Student: One arginine stands out in this site, on a loop among helices. The target is a PIK-related kinase FAT domain-containing protein from Globisporangium, possibly just one domain.

Target: MEYLKHDVPSVDTVVEEDKLQKKLALAQSQRNWKLEAQALMQLGQLMKWKGLMDQGDAFLEQSATILRDHTFEDEETQVEADQ

Starting antibody Fv: VH: QVQLVQSGSELKKPGASVKVSCKASGYNFKSSEMNWVRQAPGQGLEWMGWINVLVDVSTYAQGFTGRFVFSLDTSVSTAYLQISSLKAEDTAVYYCARWELPLGPGADRNRGLDVWGQGTTVTVSS VL: DIQMTQSPSTLSASVGDRVTITCRASQSIRKYLAWYQQKPGKAPKLLIYKASILESGVPSRFSGSGSGTEFTLTISSLQPDDFATYYCQQDYSSPFTFGQGTKLEIK

What meets that arginine?

Tutor: Target R31 pairs with heavy E33 and lies against heavy W99 and light F96. The structures here are computed, so every effect on binding is a prediction. Numbering is sequential along each chain, and residues not marked heavy or light are the target's.

Student: What does heavy L54M/R109K do?

Tutor: Predicted stability barely changes, so the start remains the incumbent. Methionine covers K22 and A25 as leucine does. In CDR-H3, lysine keeps the salt bridge to E36 but loses I66. The heavy E33 bridge to R31 also disappears, at no evident net cost.

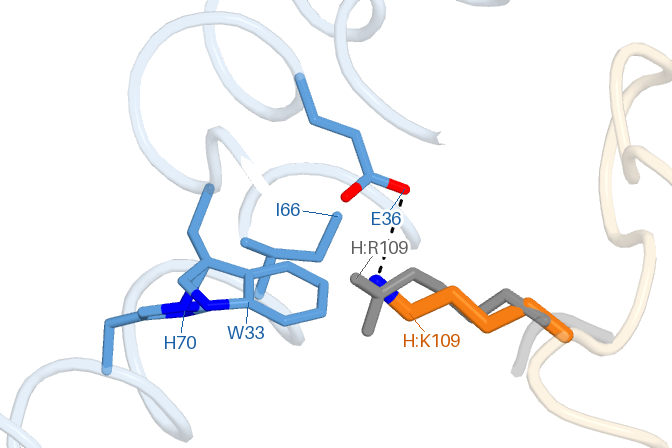
Heavy R109K near target E36 and I66, with the old side chain gray, the new orange and target residues blue. Here and below, any dashes link polar atoms that lie close in one sampled model; a bond that most other predictions lack is treated as absent in the text.

Student: And heavy G106F with light R30Y/Y32E?

Tutor: That is predicted to destabilize the complex severely, leaving no reliable pose. Originally, the heavy G106 backbone bonds to Q62, light R30 pairs with E73, and light Y32 bonds to H70. Making CDR-L1 more negative beside E73 may hurt, but no replacement is isolated.

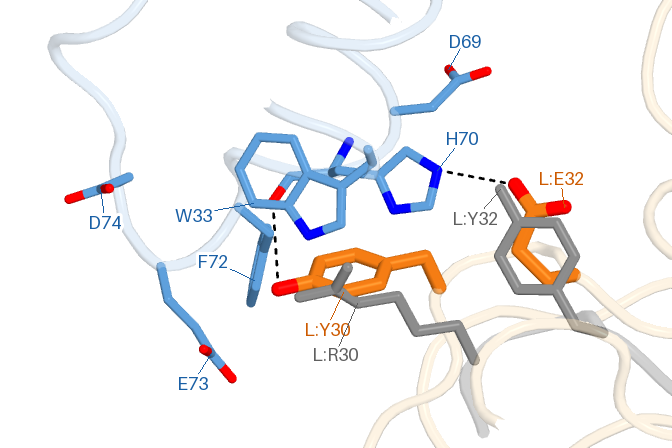
Light R30Y/Y32E near target D69, H70 and E73.

Student: What about heavy L101F with light R30Q/Y32F?

Tutor: Strong destabilization is predicted, again without a trustworthy pose. Heavy L101 rests against Q28, where a ring might crowd, while the light replacements remove the charge facing E73 and the hydroxyl facing H70.

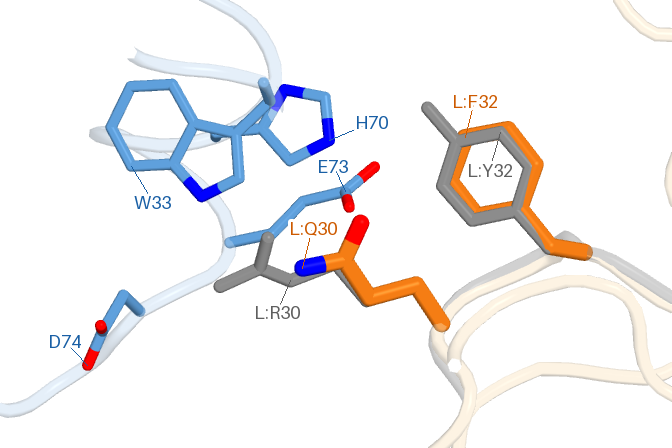
Light R30Q/Y32F laid onto the earlier pose, near target H70 and E73.

Student: Heavy N52Q/L103F with light R30Y?

Tutor: This variant is predicted to destabilize the complex greatly, and its placement is uncertain. In CDR-H2, heavy N52 hydrogen-bonds to S29 and the A25 backbone, and glutamine may overreach. Phenylalanine also adds bulk where heavy L103 meets L24 and A25.

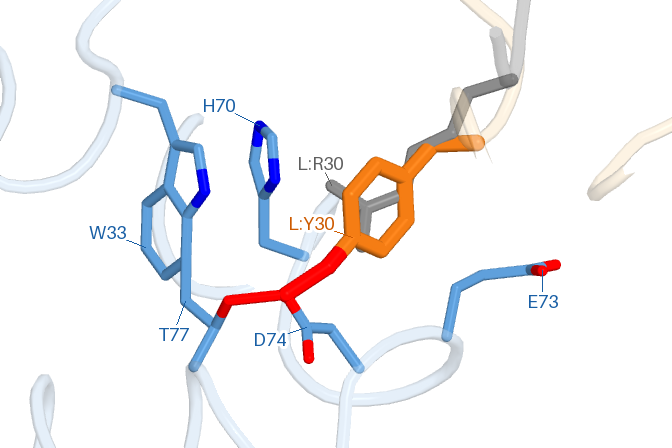
Light R30Y near target H70, E73 and D74.

Student: How does heavy N52M/P105Q with light D91Y fare?

Tutor: A large loss of stability is predicted, with no dependable pose. Methionine cannot reproduce the asparagine's hydrogen bonds. The other replacements alter a proline lying against Q55 and F59 and an aspartate whose backbone bonds to R31. Any could be responsible.

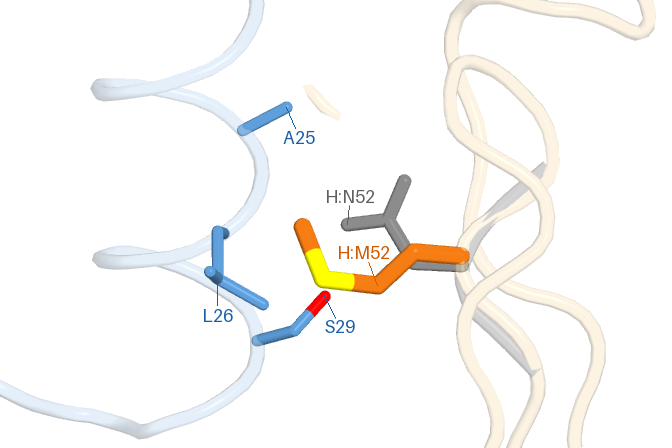
Heavy N52M laid onto the earlier pose, near target A25, L26 and S29.

Student: What happens with heavy W99Y/G106F?

Tutor: The pair is predicted to stabilize the complex and becomes the incumbent. Tyrosine keeps a ring against R31. Phenylalanine trades glycine's backbone bond to Q62 for packing on Q55 and A58, though heavy R109 loses I66. Covering more helix surface plausibly helps, but the credit is shared.

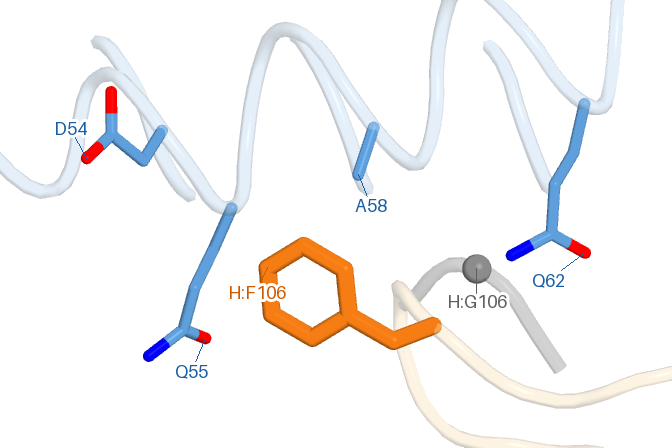
Heavy G106F near target D54, Q55, A58 and Q62.

Student: On that background, heavy L54D with light R30Q/F96Y?

Tutor: It is predicted to destabilize the complex sharply. Aspartate loses leucine's packing on K22 and only grazes A25. Light R30, which in the incumbent lies against D69 and H70, becomes a glutamine that hardly reaches D69. Tyrosine gains a bond to R31, but heavy E33 and heavy W50 lose theirs to S29, which may matter more.

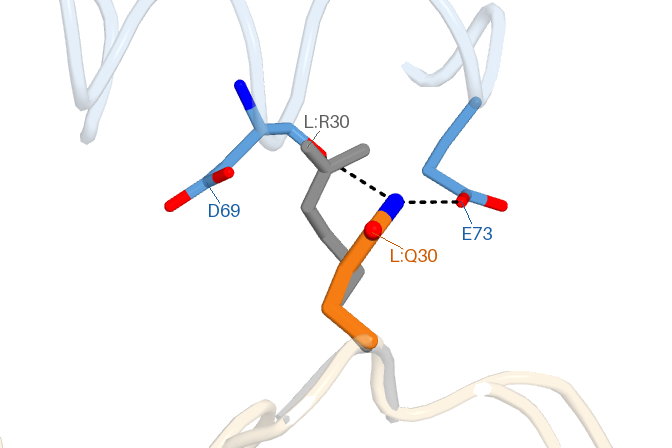
Light R30Q near target D69 and E73, with the old binder laid onto the new pose.

Student: Heavy P102N/R111Y with light R30Y?

Tutor: These are predicted to stabilize the complex, and all three enter the incumbent. Where proline only brushes Q28, asparagine bonds to it through its backbone and also bonds to Q62. Heavy position 111 has no steady contact before or after. Light Y30 merely skims H70 and E73, while light K50 gains a salt bridge to D69. The new polar links are a likely, unproven explanation.

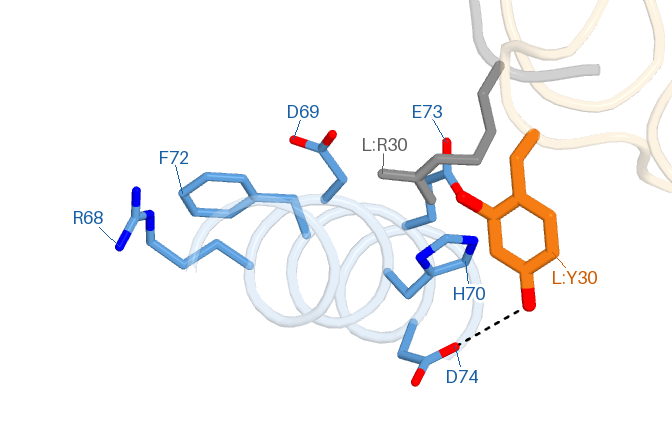
Light R30Y near target D69, H70 and E73.

Student: What of light Y32F/Y92D?

Tutor: Predicted stability holds level, and the incumbent stays. Phenylalanine still packs on H70 without the hydrogen bond, suggesting that the hydroxyl is dispensable. Light position 92 only grazes R31 either way.

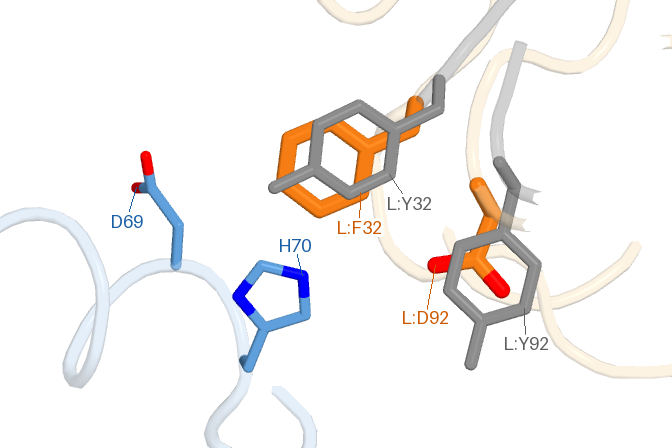
Light Y32F/Y92D near target D69 and H70.

Student: Heavy G104S with light I53T?

Tutor: No real change is predicted, so neither is kept. Serine preserves the bond to Q62, which comes from the backbone, and light position 53 makes no lasting contact as either residue.

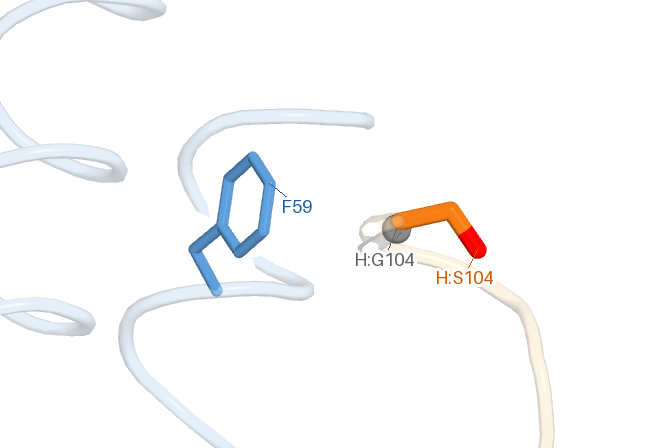
Heavy G104S near target F59.

Student: And heavy L54I with light F96Y?

Tutor: That combination is predicted to destabilize the complex. Isoleucine keeps A25 but loses K22, perhaps because it branches closer to the backbone. Tyrosine stays against R31 and adds a bond to the Q30 backbone, yet the pair still falls behind.

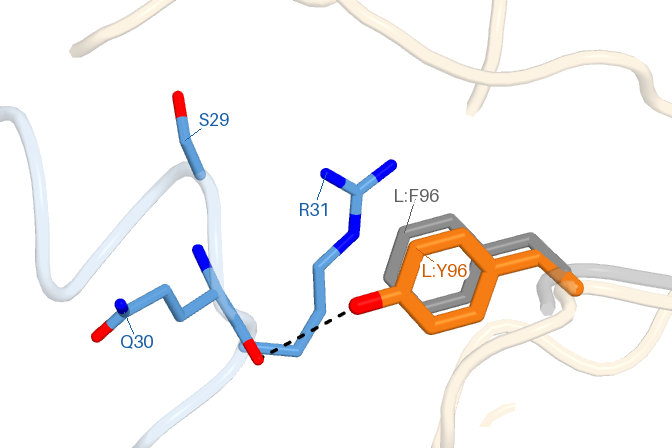
Light F96Y near target S29, Q30 and R31.

Student: What does light Y30Q/K31Y change?

Tutor: The prediction is neutral, leaving the incumbent in place. Both new residues pack on E73, where the old ones contribute little. Light D91 gains a salt bridge to R31 while light K50 loses its bridge to D69, so the changes may cancel.

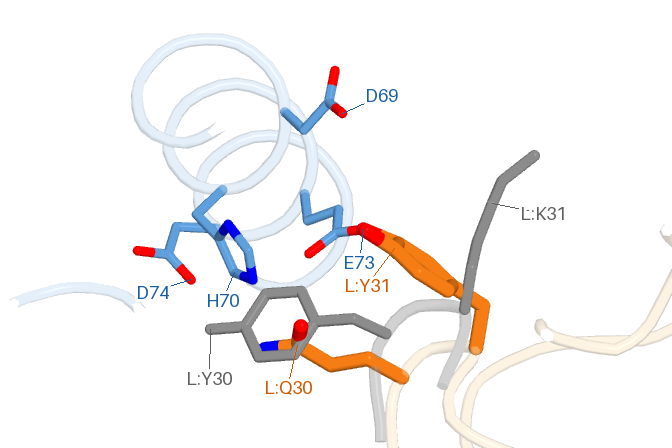
Light Y30Q/K31Y near target D69, H70 and E73.

Student: Heavy P105L with light D91E?

Tutor: Together they are predicted to destabilize the complex. Leucine retains proline's contacts with Q55, F59 and Q62, and light position 91 stays marginal. However, heavy L103 and heavy G104 lose backbone bonds to Q21 and Q62, and heavy F106 leaves D54. Proline's rigidity may hold these neighbors in place.

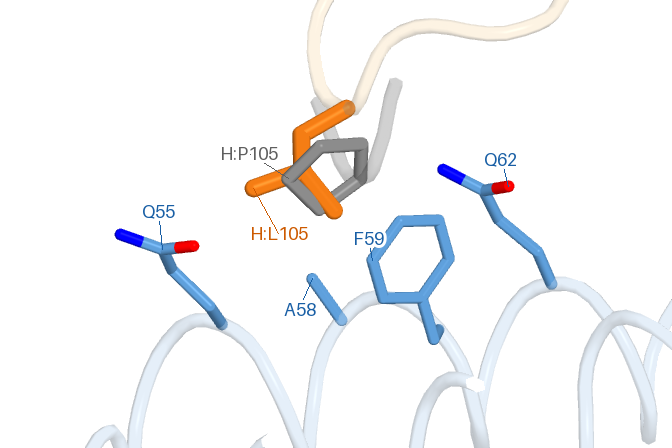
Heavy P105L near target Q55, F59 and Q62.

Student: How about heavy E33R/L103I with light Y30H?

Tutor: Major destabilization is predicted, and no credible pose emerges. Heavy E33 in CDR-H1 bonds to S29 and pairs with R31, so arginine there would bring like charges together. That is a plausible cause, though isoleucine could also disturb packing on L24 and A25. Light Y30 has little contact to lose.

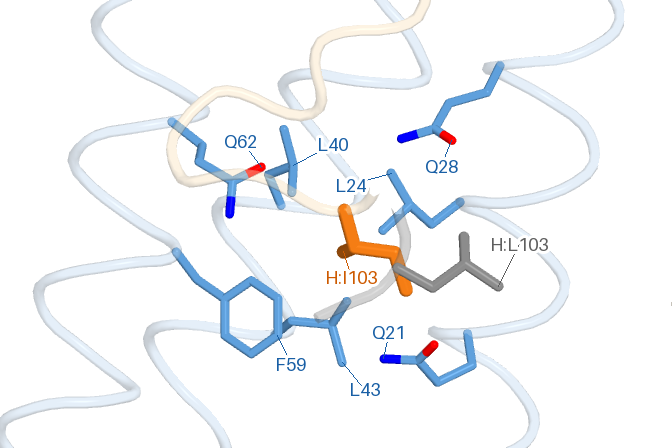
Heavy L103I laid onto the earlier pose, near target Q21, L24 and Q28.

Student: Heavy P105L with light Y92W?

Tutor: This is predicted to destabilize the complex markedly. Tryptophan reaches target W33 and leucine adds A58, but heavy F106 loses D54, Q55 and A58 altogether. Both variants carrying this leucine cost the neighboring ring contacts, which casts suspicion on replacing the proline.

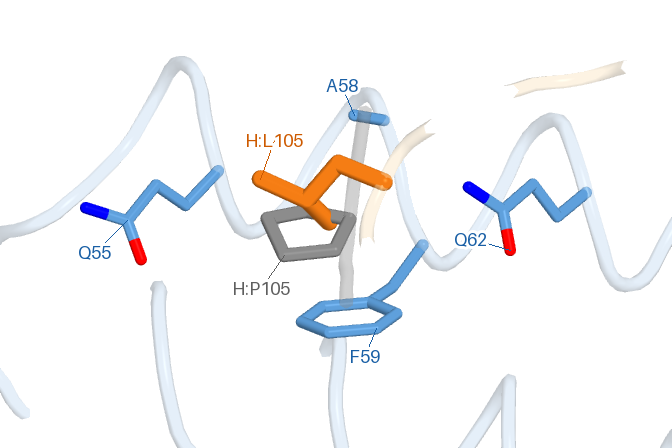
Heavy P105L near target Q55, A58 and F59.

Student: And light Y30S/Y32D?

Tutor: Predicted stability is about unchanged, so the incumbent stands. Serine gains a hydrogen bond to E73, aspartate gives up H70, and the light K50 bridge to D69 disappears. The contacts don't explain why these losses cost so little.

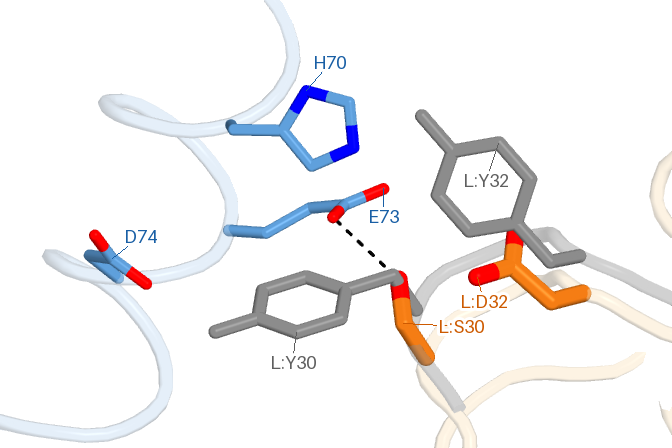
Light Y30S/Y32D near target H70, E73 and D74.

Student: Which design comes out best overall?

Tutor: Heavy W99Y/P102N/G106F/R111Y with light R30Y is predicted to stabilize the complex greatly relative to the start, and its interface is modeled with confidence.

Final design: VH: QVQLVQSGSELKKPGASVKVSCKASGYNFKSSEMNWVRQAPGQGLEWMGWINVLVDVSTYAQGFTGRFVFSLDTSVSTAYLQISSLKAEDTAVYYCARYELNLGPFADRNYGLDVWGQGTTVTVSS VL: DIQMTQSPSTLSASVGDRVTITCRASQSIYKYLAWYQQKPGKAPKLLIYKASILESGVPSRFSGSGSGTEFTLTISSLQPDDFATYYCQQDYSSPFTFGQGTKLEIK

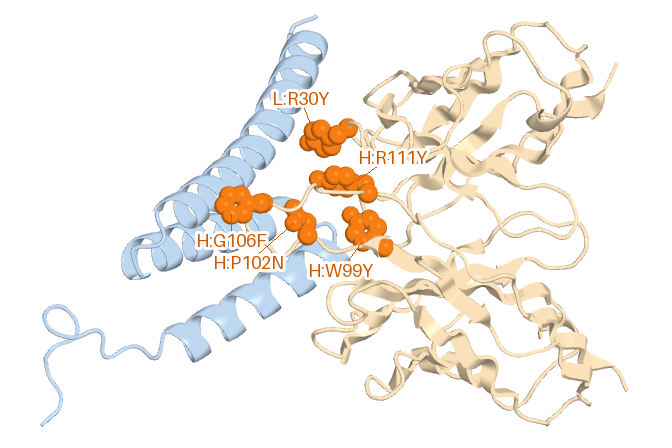
The final complex, with the target pale blue, the binder pale orange and side chains that differ from the start as orange spheres.

Student: So what does this target want?

Tutor: The predictions favor an interface carried mainly by the heavy chain. Around S29 and R31, they favor acidic heavy E33, hydrogen bonds from heavy W50 and heavy N52, and rings at heavy 99 and light 96. Heavy 54 suits leucine or methionine against K22 and A25. In CDR-H3, they favor asparagine at 102 for Q62, leucine at 103, a small residue at 104, proline at 105, phenylalanine at 106 against Q55 and A58, and a positive charge at 109 for E36. Light 30 and 32 tolerate varied side chains.

They disfavor variants that reverse the charge at heavy 33, replace heavy N52 or heavy P105, put aspartate or isoleucine at heavy 54, or add a hydroxyl to light F96, although each of those changes comes with other replacements.